An antibody Fv against a YgiT-type zinc finger from Cytophagales

The target was a YgiT-type zinc finger protein from Cytophagales, possibly a single domain of it. Nothing here was measured; all structures and outcomes were computed.

Target: MNWPNDTLLETHVRYILDMNGQLYVFENVPARVNLTTDEQFFTPATVRRIQQIALSAKPPTQTIQVGLYEWGNAA

Starting design: VH: EVKLVESGEGLVKPGGSLKLSCAASGFTFSSSIMSWVRQTPEKRLDWVAYIKQDGSEKYYADTVKGRFTISRDNARNTLYLQMSSLKSEDTAMYYCTRYPKSNTDNFFYVWGTGTTVTVSS VL: DIVMTQSQKFMSTSVGDRVSVTCKASQNINNKLAWYQQKSGQSPKVVIYSASRRLSGVPDRFTGSGSGTDFTLTISNVQSEDLAEYFCHQYSNDRTTFGGGTKLEIK

Structure prediction before any mutation:
Amino acid sequence: MNWPNDTLLETHVRYILDMNGQLYVFENVPARVNLTTDEQFFTPATVRRIQQIALSAKPPTQTIQVGLYEWGNAA
Amino acid sequence: EVKLVESGEGLVKPGGSLKLSCAASGFTFSSSIMSWVRQTPEKRLDWVAYIKQDGSEKYYADTVKGRFTISRDNARNTLYLQMSSLKSEDTAMYYCTRYPKSNTDNFFYVWGTGTTVTVSS
Amino acid sequence: DIVMTQSQKFMSTSVGDRVSVTCKASQNINNKLAWYQQKSGQSPKVVIYSASRRLSGVPDRFTGSGSGTDFTLTISNVQSEDLAEYFCHQYSNDRTTFGGGTKLEIK
């Protein structure tokens, strides 16, 4: 049994959105994932839901720490 | 395209040691969670260990904990399994496996060709 | 640990038939179950994940069903190339476990 090059997995992934200078992390977002390339695809309904949540005034369920690195400080 | 090739097969005495390697190609190795799964001569499948993308978190089945070490070299696209204090029940075909990129579906999508470890008294 | 039981070790069938392979979990695993096909001399290959989802390229005669503790892989219109051993696999927790396997023989 051979898998096609464009085999897609229907699953859930993390989605990161940088909008209006603010970073949003969405866990367990419905997606289709190319199992060879790891490319992720989202339906228009999913994208709209992400945008609606990001534009809402609702507080996040939790916050996480992320590293901030400036390019050019390698010396 | 996507390919996993194990090596390091051997016949060892109980108490001996052996190191397995898995060469990966056709995908971004450093962004993938990797695992070892073994199949006994009776065809039973046992998960052995998995390792997170950067190698910082490692998890082991109870039957191998303290005796086996999973590791990875992301620069060389290689997964390793260092086995020590080997027992006869460790005799199996060892498969290198890859998880899909997913928060929720942690099944073994890609399997290597396998390499044989025989532990005989 | 969650014990996965495949009570049928061997099953015989004929081309064109319908066969069902069963798998029972010792506790609720929701839908976190995969089915693997292993042909002689080959590595296992996943055919079903999330209990009922087929990977692209898997023939639609393969159907996964069930949730909770009782799961079934059904192969309709069995073909000679379906001769294989079939394993269920739970991934509801980090201590992931497999069923003992069911070998399907084609008469």
């Amino acid at each position: 049994m051979n898998w096609p090059n464009d085999t897609l997995l229907e699953t859930h992934v993390r989605y990161i959105l940088d909008m209006n200078g603010q970073l949003y992390v969405f866990e367990n977002v419905p997606a289709r994932v190319n199992l060879t390339t790891d490319e992720q695809f989202f339906t228009p309904a999913t994208v709209r839901r992400i945008q609606q949540i990001a534009l809402s005034a609702k507080p996040p369920t939790q916050t996480i720490q992320v590293g901030l690195y400036e390019w050019g400080n390698a010396a | 395209e996507v390919k996993l090739v194990e090596s390091g097969e051997g016949l060892v005495k109980p108490g001996g040691s052996l190191k397995l390697s898995c060469a990966a190609s056709g995908f971004t190795f450093s962004s993938s969670i990797m695992s070892w799964v073994r199949q006994t001569p009776e065809k039973r499948l046992d998960w052995v260990a998995y390792i997170k993308q950067d190698g910082s978190e490692k998890y082991y089945a109870d039957t191998v904990k303290g005796r086996f070490t999973i590791s990875r070299d992301n620069a060389r696209n290689t997964l390793y399994l260092q086995m020590s204090s080997l027992k006869s029940e460790d005799t199996a075909m060892y498969y290198c496996t890859r998880y899909p990129k997913s928060n929720t579906d942690n099944f073994f999508y890609v399997w290597g060709t396998g390499t044989t470890v025989t532990v005989s008294s | 640990d969650i014990v996965m039981t495949q009570s049928q070790k061997f099953m015989s069938t004929s081309v064109g038939d319908r066969v069902s392979v069963t798998c029972k979990a010792s506790q609720n695993i929701n839908n976190k179950l995969a089915w693997y096909q292993q042909k002689s001399g080959q590595s296992p290959k996943v055919v079903i994940y999330s209990a009922s989802r087929r990977l692209s390229g898997v023939p639609d005669r393969f159907t996964g069903s069930g949730s909770g503790t009782d799961f079934t892989l059904t192969i309709s219109n069995v073909q000679s190339e379906d001769l294989a051993e079939y394993f269920c696999h739970q991934y509801s927790n980090d201590r992931t476990t497999f069923g003992g396997g069911t070998k399907l023989e084609i008469k």

Numbering runs sequentially along each chain; binder residues carry VH or VL, and unprefixed residues are the target's. At the start, CDR-H3 lay along the strand from L9 to V13, with VH S102 through VH D105 supplying hydrogen bonds. VH R98 formed a salt bridge with D38, and VH Y109 rested against L35. The VL chain met the N-terminal stretch from M1 to E10.

The first trial was VH Y109→E, and predicted affinity fell sharply. The tyrosine had covered L35, whereas the variant could not be placed reliably. A charged carboxylate was probably a poor neighbor for leucine.

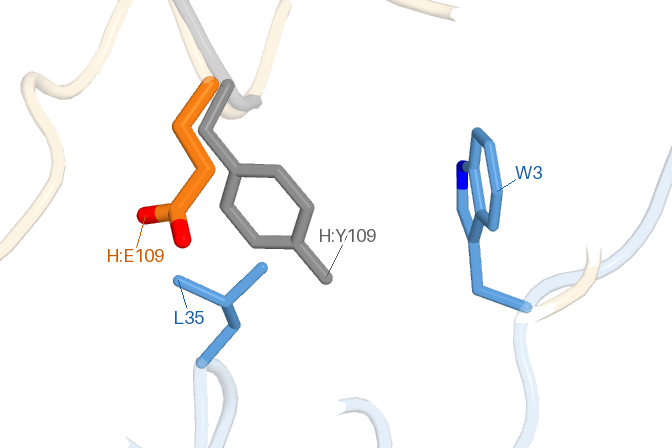
VH Y109→E near W3 and L35, with the variant laid onto the earlier pose, the old side chain gray, the new one orange and target residues blue. Only one of the repeated predictions is pictured each time, with dashes for its possible hydrogen bonds; some don't hold up in repeat predictions, and the text doesn't count them.

Computed VH Y109→K vs. the running best; the outcome was negative for binding. The placement was again uncertain. Since both charges fared badly, L35 seemed to favor an uncharged ring.

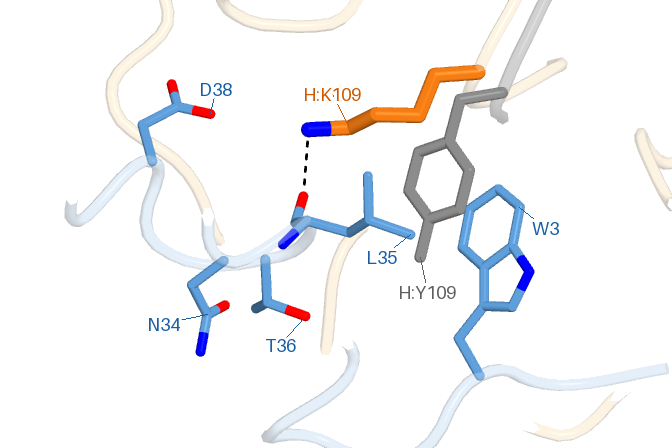
VH Y109→K near W3, L35 and T36.

Introduced together, VH S102→D and VH N103→K were a large setback for predicted binding. The serine had hydrogen-bonded to T11, and the asparagine to E27 and the backbone of H12 and R14. New charges may have disrupted this network, but no dependable pose emerged and neither edit could be singled out.

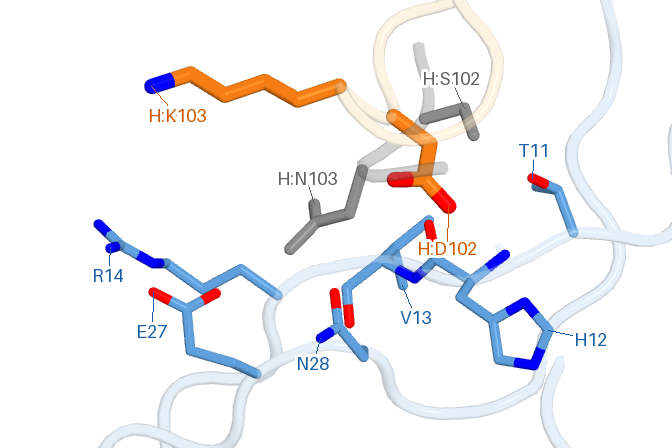
VH S102→D and VH N103→K near T11, H12, R14 and E27, with the variant laid onto the earlier pose.

The VH D105→A mutant looked like a step backward in the model. A methyl group cannot replace the aspartate's hydrogen bond to T11. That bond probably helped seat the loop, though the variant's position was too uncertain to tell.

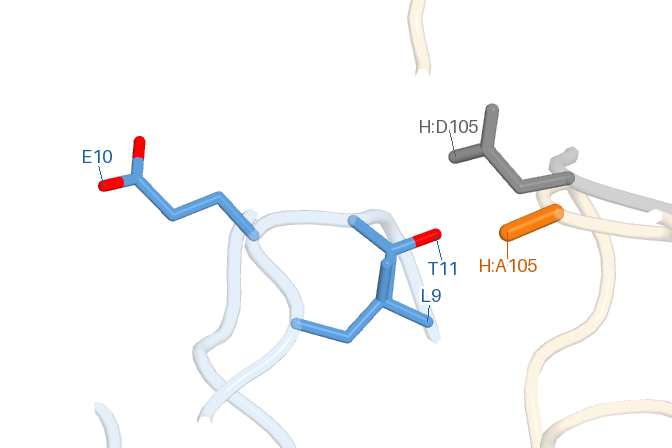
VH D105→A near L9, E10 and T11.

It seemed that VL R53→F left predicted affinity about where it was, and the edit was not kept. Phenylalanine still touched E10 but lost the salt bridge, which suggested that this charge pair contributed little.

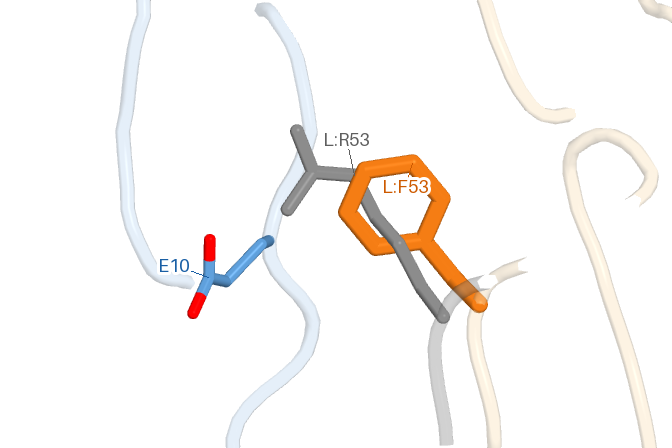
VL R53→F beside E10.

When the binder carried VH V110→M, its predicted affinity rose, making this the running best. Valine had made no consistent contact, while the longer, flexible methionine reached W3 and T36. Nearby, VH V2 gained W3 as VL L55 lost it, VH P100 met L35, and VH R98 added a hydrogen bond to the T36 backbone. Fuller hydrophobic cover of this patch was the likely benefit.

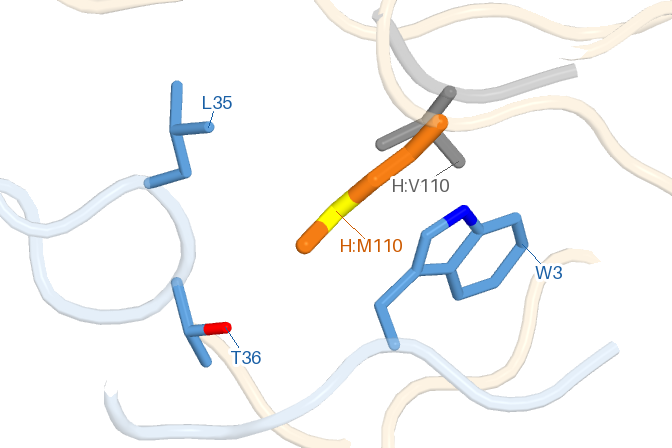
VH V110→M near W3, L35 and T36.

Computed VH R98→L with VH T104→S vs. the running best; the outcome was negative for binding. Serine preserved the threonine's hydrogen bonds to T11 and H12. Leucine gave up the arginine's bonds to the L35 and T36 backbone and its salt bridge to D38, although VH K101 then paired with D38. The arginine's loss was the likelier cause, but the edits were not separated.

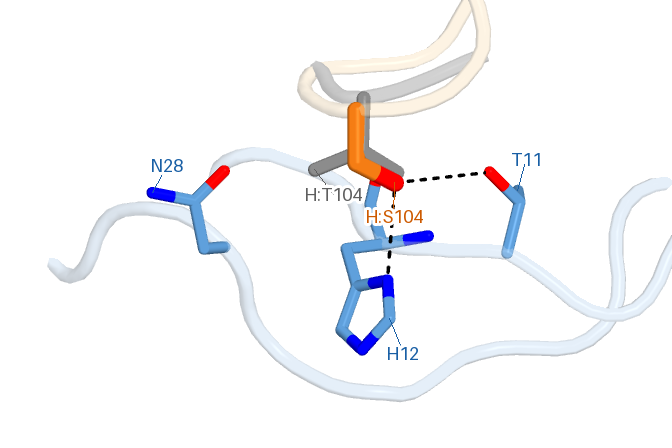
VH T104→S near T11, H12 and N28.

Introduced as a pair, VH N103→R and VH Y109→R were a major setback for modelled binding. The asparagine had bonded to the target's backbone, and the tyrosine by then touched both W3 and L35. The variant had no trustworthy placement. Its result matched the earlier trouble with charge at both sites without isolating either.

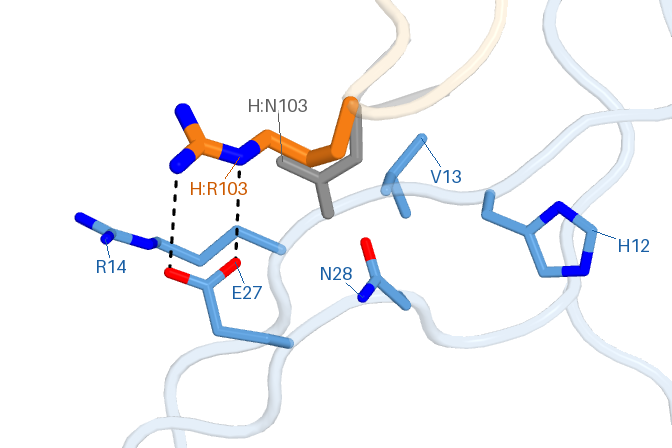
VH N103→R near H12, R14, E27 and N28.

The VH N103→Q mutant looked like an improvement in the model and became the running best. Glutamine kept the hydrogen bonds to the backbone of H12, R14 and N28, leaned against R14, and bonded to E27, as the asparagine had done at the start but no longer did. One extra methylene apparently let the neutral amide reach all these partners, outweighing a lost bond between VH S102 and the H12 backbone.

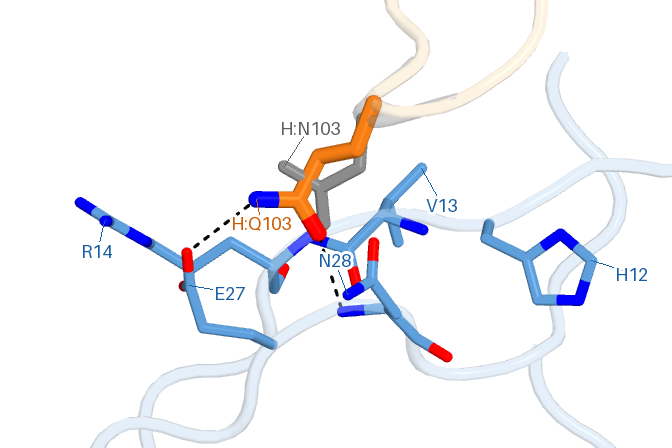
VH N103→Q near H12, R14, E27 and N28.

It seemed that VH R98→W left predicted affinity lower. Tryptophan only grazed L35, losing the D38 salt bridge and both backbone hydrogen bonds, and a new bond from VH S31 to D38 did not compensate. As with leucine, hydrophobic bulk appeared a poor substitute for arginine's charge and hydrogen-bond donors.

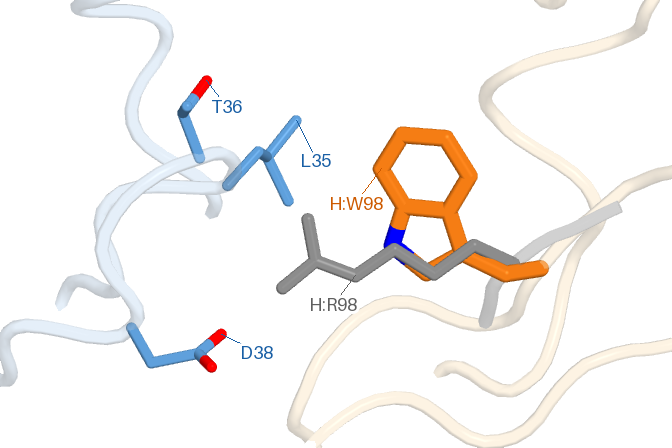
VH R98→W near L35, T36 and D38.

When the binder carried VH S102→H, its predicted affinity fell steeply. Histidine lost the serine's hydrogen bond to T11 and only brushed V13, D38 and Q40. VH P100 also came away from L9 and L35, and VH K101 from D38, suggesting that the ring was too large and displaced the loop.

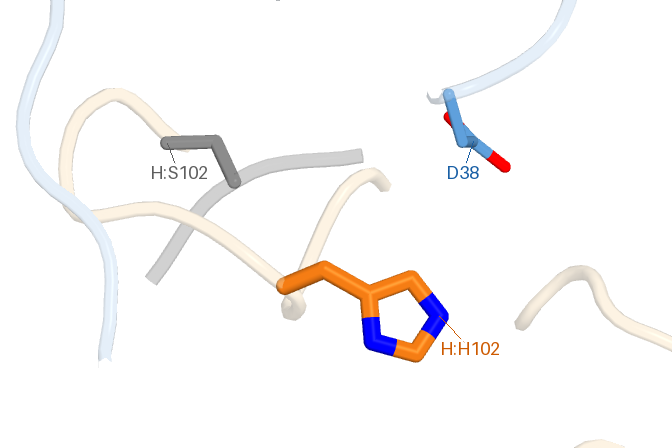
VH S102→H near D38, with the old binder laid onto the new pose.

Computed VH S31→N with VL S56→Q vs. the running best; the outcome was positive for binding, and both edits were carried forward. VH N31 remained in marginal contact with D38. Where VL S56 had only skimmed T7 and L8, the longer glutamine lay against T7 and hydrogen-bonded to the L8 backbone. That offered a plausible explanation, though neither edit was tried alone.

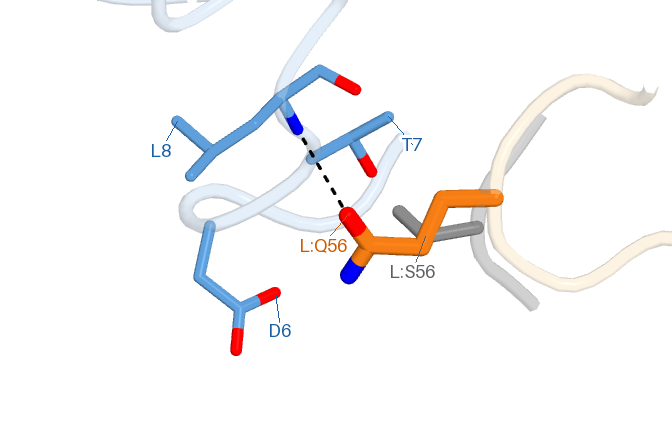
VL S56→Q near D6, T7 and L8.

Introduced together, VH F27→L and VH Q103→Y were a large setback for predicted binding. Either residue at VH 27 made only faint contact with T36. Tyrosine kept the bonds to H12 and E27 but lost those to the R14 and N28 backbone, while VH T104 lost its bond to H12 and VH R98 its bond to T36. The ring may have fitted poorly, or the leucine may have altered CDR-H1.

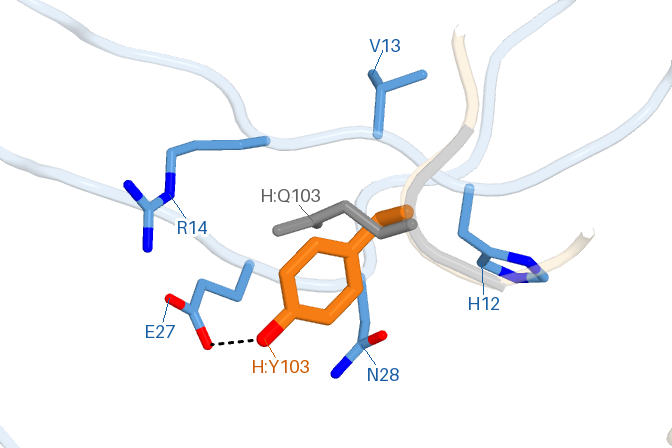
VH Q103→Y near H12, R14, E27 and N28.

The mutant with VH K101→Y and VH Q103→E looked like a long step backward in the model. Tyrosine widened the lysine's contact from D38 to V13, V33 and Q40, but removed a positive charge beside that aspartate. Glutamate kept the backbone bonds yet placed a negative charge where glutamine had bonded to E27. Either electrostatic change could have outweighed the added contacts.

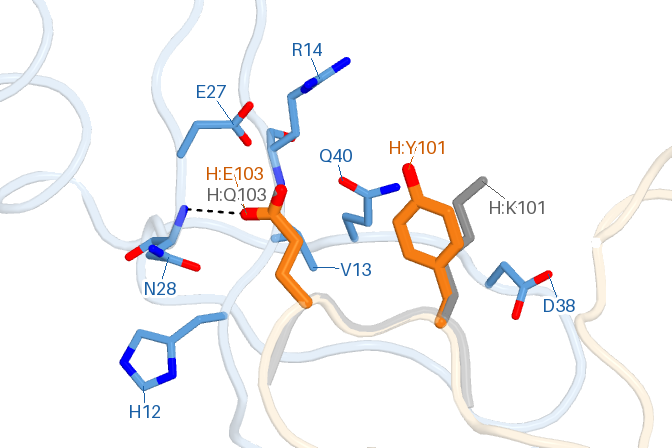
VH K101→Y and VH Q103→E near V13, R14, E27, D38 and Q40.

It seemed that VH G26→T with VL Q56→N left predicted affinity much lower. The shorter asparagine still touched T7 but lost the bond to the L8 backbone. Threonine lost the glycine's slight contact with T36, and both VH V2 and VH M110 parted from W3. A branched residue may have strained the backbone at VH 26, but the two effects could not be disentangled.

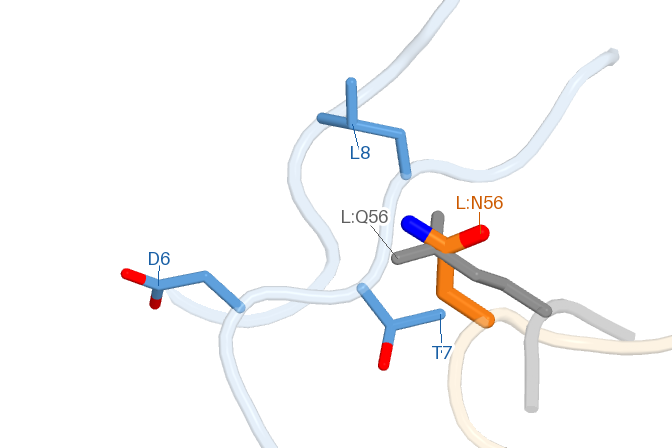
VL Q56→N near D6, T7 and L8.

The overall best design carried VH S31→N, VH N103→Q, VH V110→M and VL S56→Q. Its predicted binding was far better than the start's, and its interface was modelled with confidence.

Final design: VH: EVKLVESGEGLVKPGGSLKLSCAASGFTFSNSIMSWVRQTPEKRLDWVAYIKQDGSEKYYADTVKGRFTISRDNARNTLYLQMSSLKSEDTAMYYCTRYPKSQTDNFFYMWGTGTTVTVSS VL: DIVMTQSQKFMSTSVGDRVSVTCKASQNINNKLAWYQQKSGQSPKVVIYSASRRLQGVPDRFTGSGSGTDFTLTISNVQSEDLAEYFCHQYSNDRTTFGGGTKLEIK

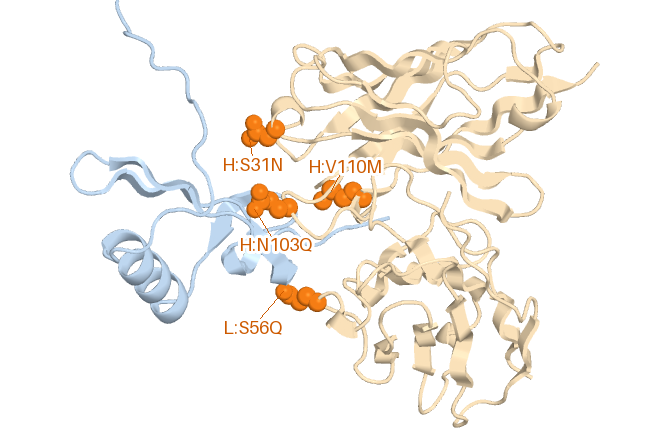
The whole final complex, with the target pale blue, the binder pale orange and side chains that differ from the start as orange spheres.

The predictions favored a polar CDR-H3 along the target's strand: a small serine at VH 102, a hydroxyl at VH 104 and aspartate at VH 105 around T11 and H12, with glutamine's neutral amide at VH 103 reaching R14, E27 and N28. They favored hydrophobic cover for W3 and L35 from VH Y109 and VH M110, and arginine at VH 98 for D38 and the neighboring backbone. Glutamine at VL 56 appeared to suit T7 and L8, though that evidence came only from paired edits.

The predictions argued against charge at VH 109, hydrophobic replacements at VH 98, bulk at VH 102 and removing the carboxylate at VH 105. Charged or aromatic residues at VH 103 also fared poorly, always alongside another edit. The salt bridge from VL R53 to E10 appeared dispensable.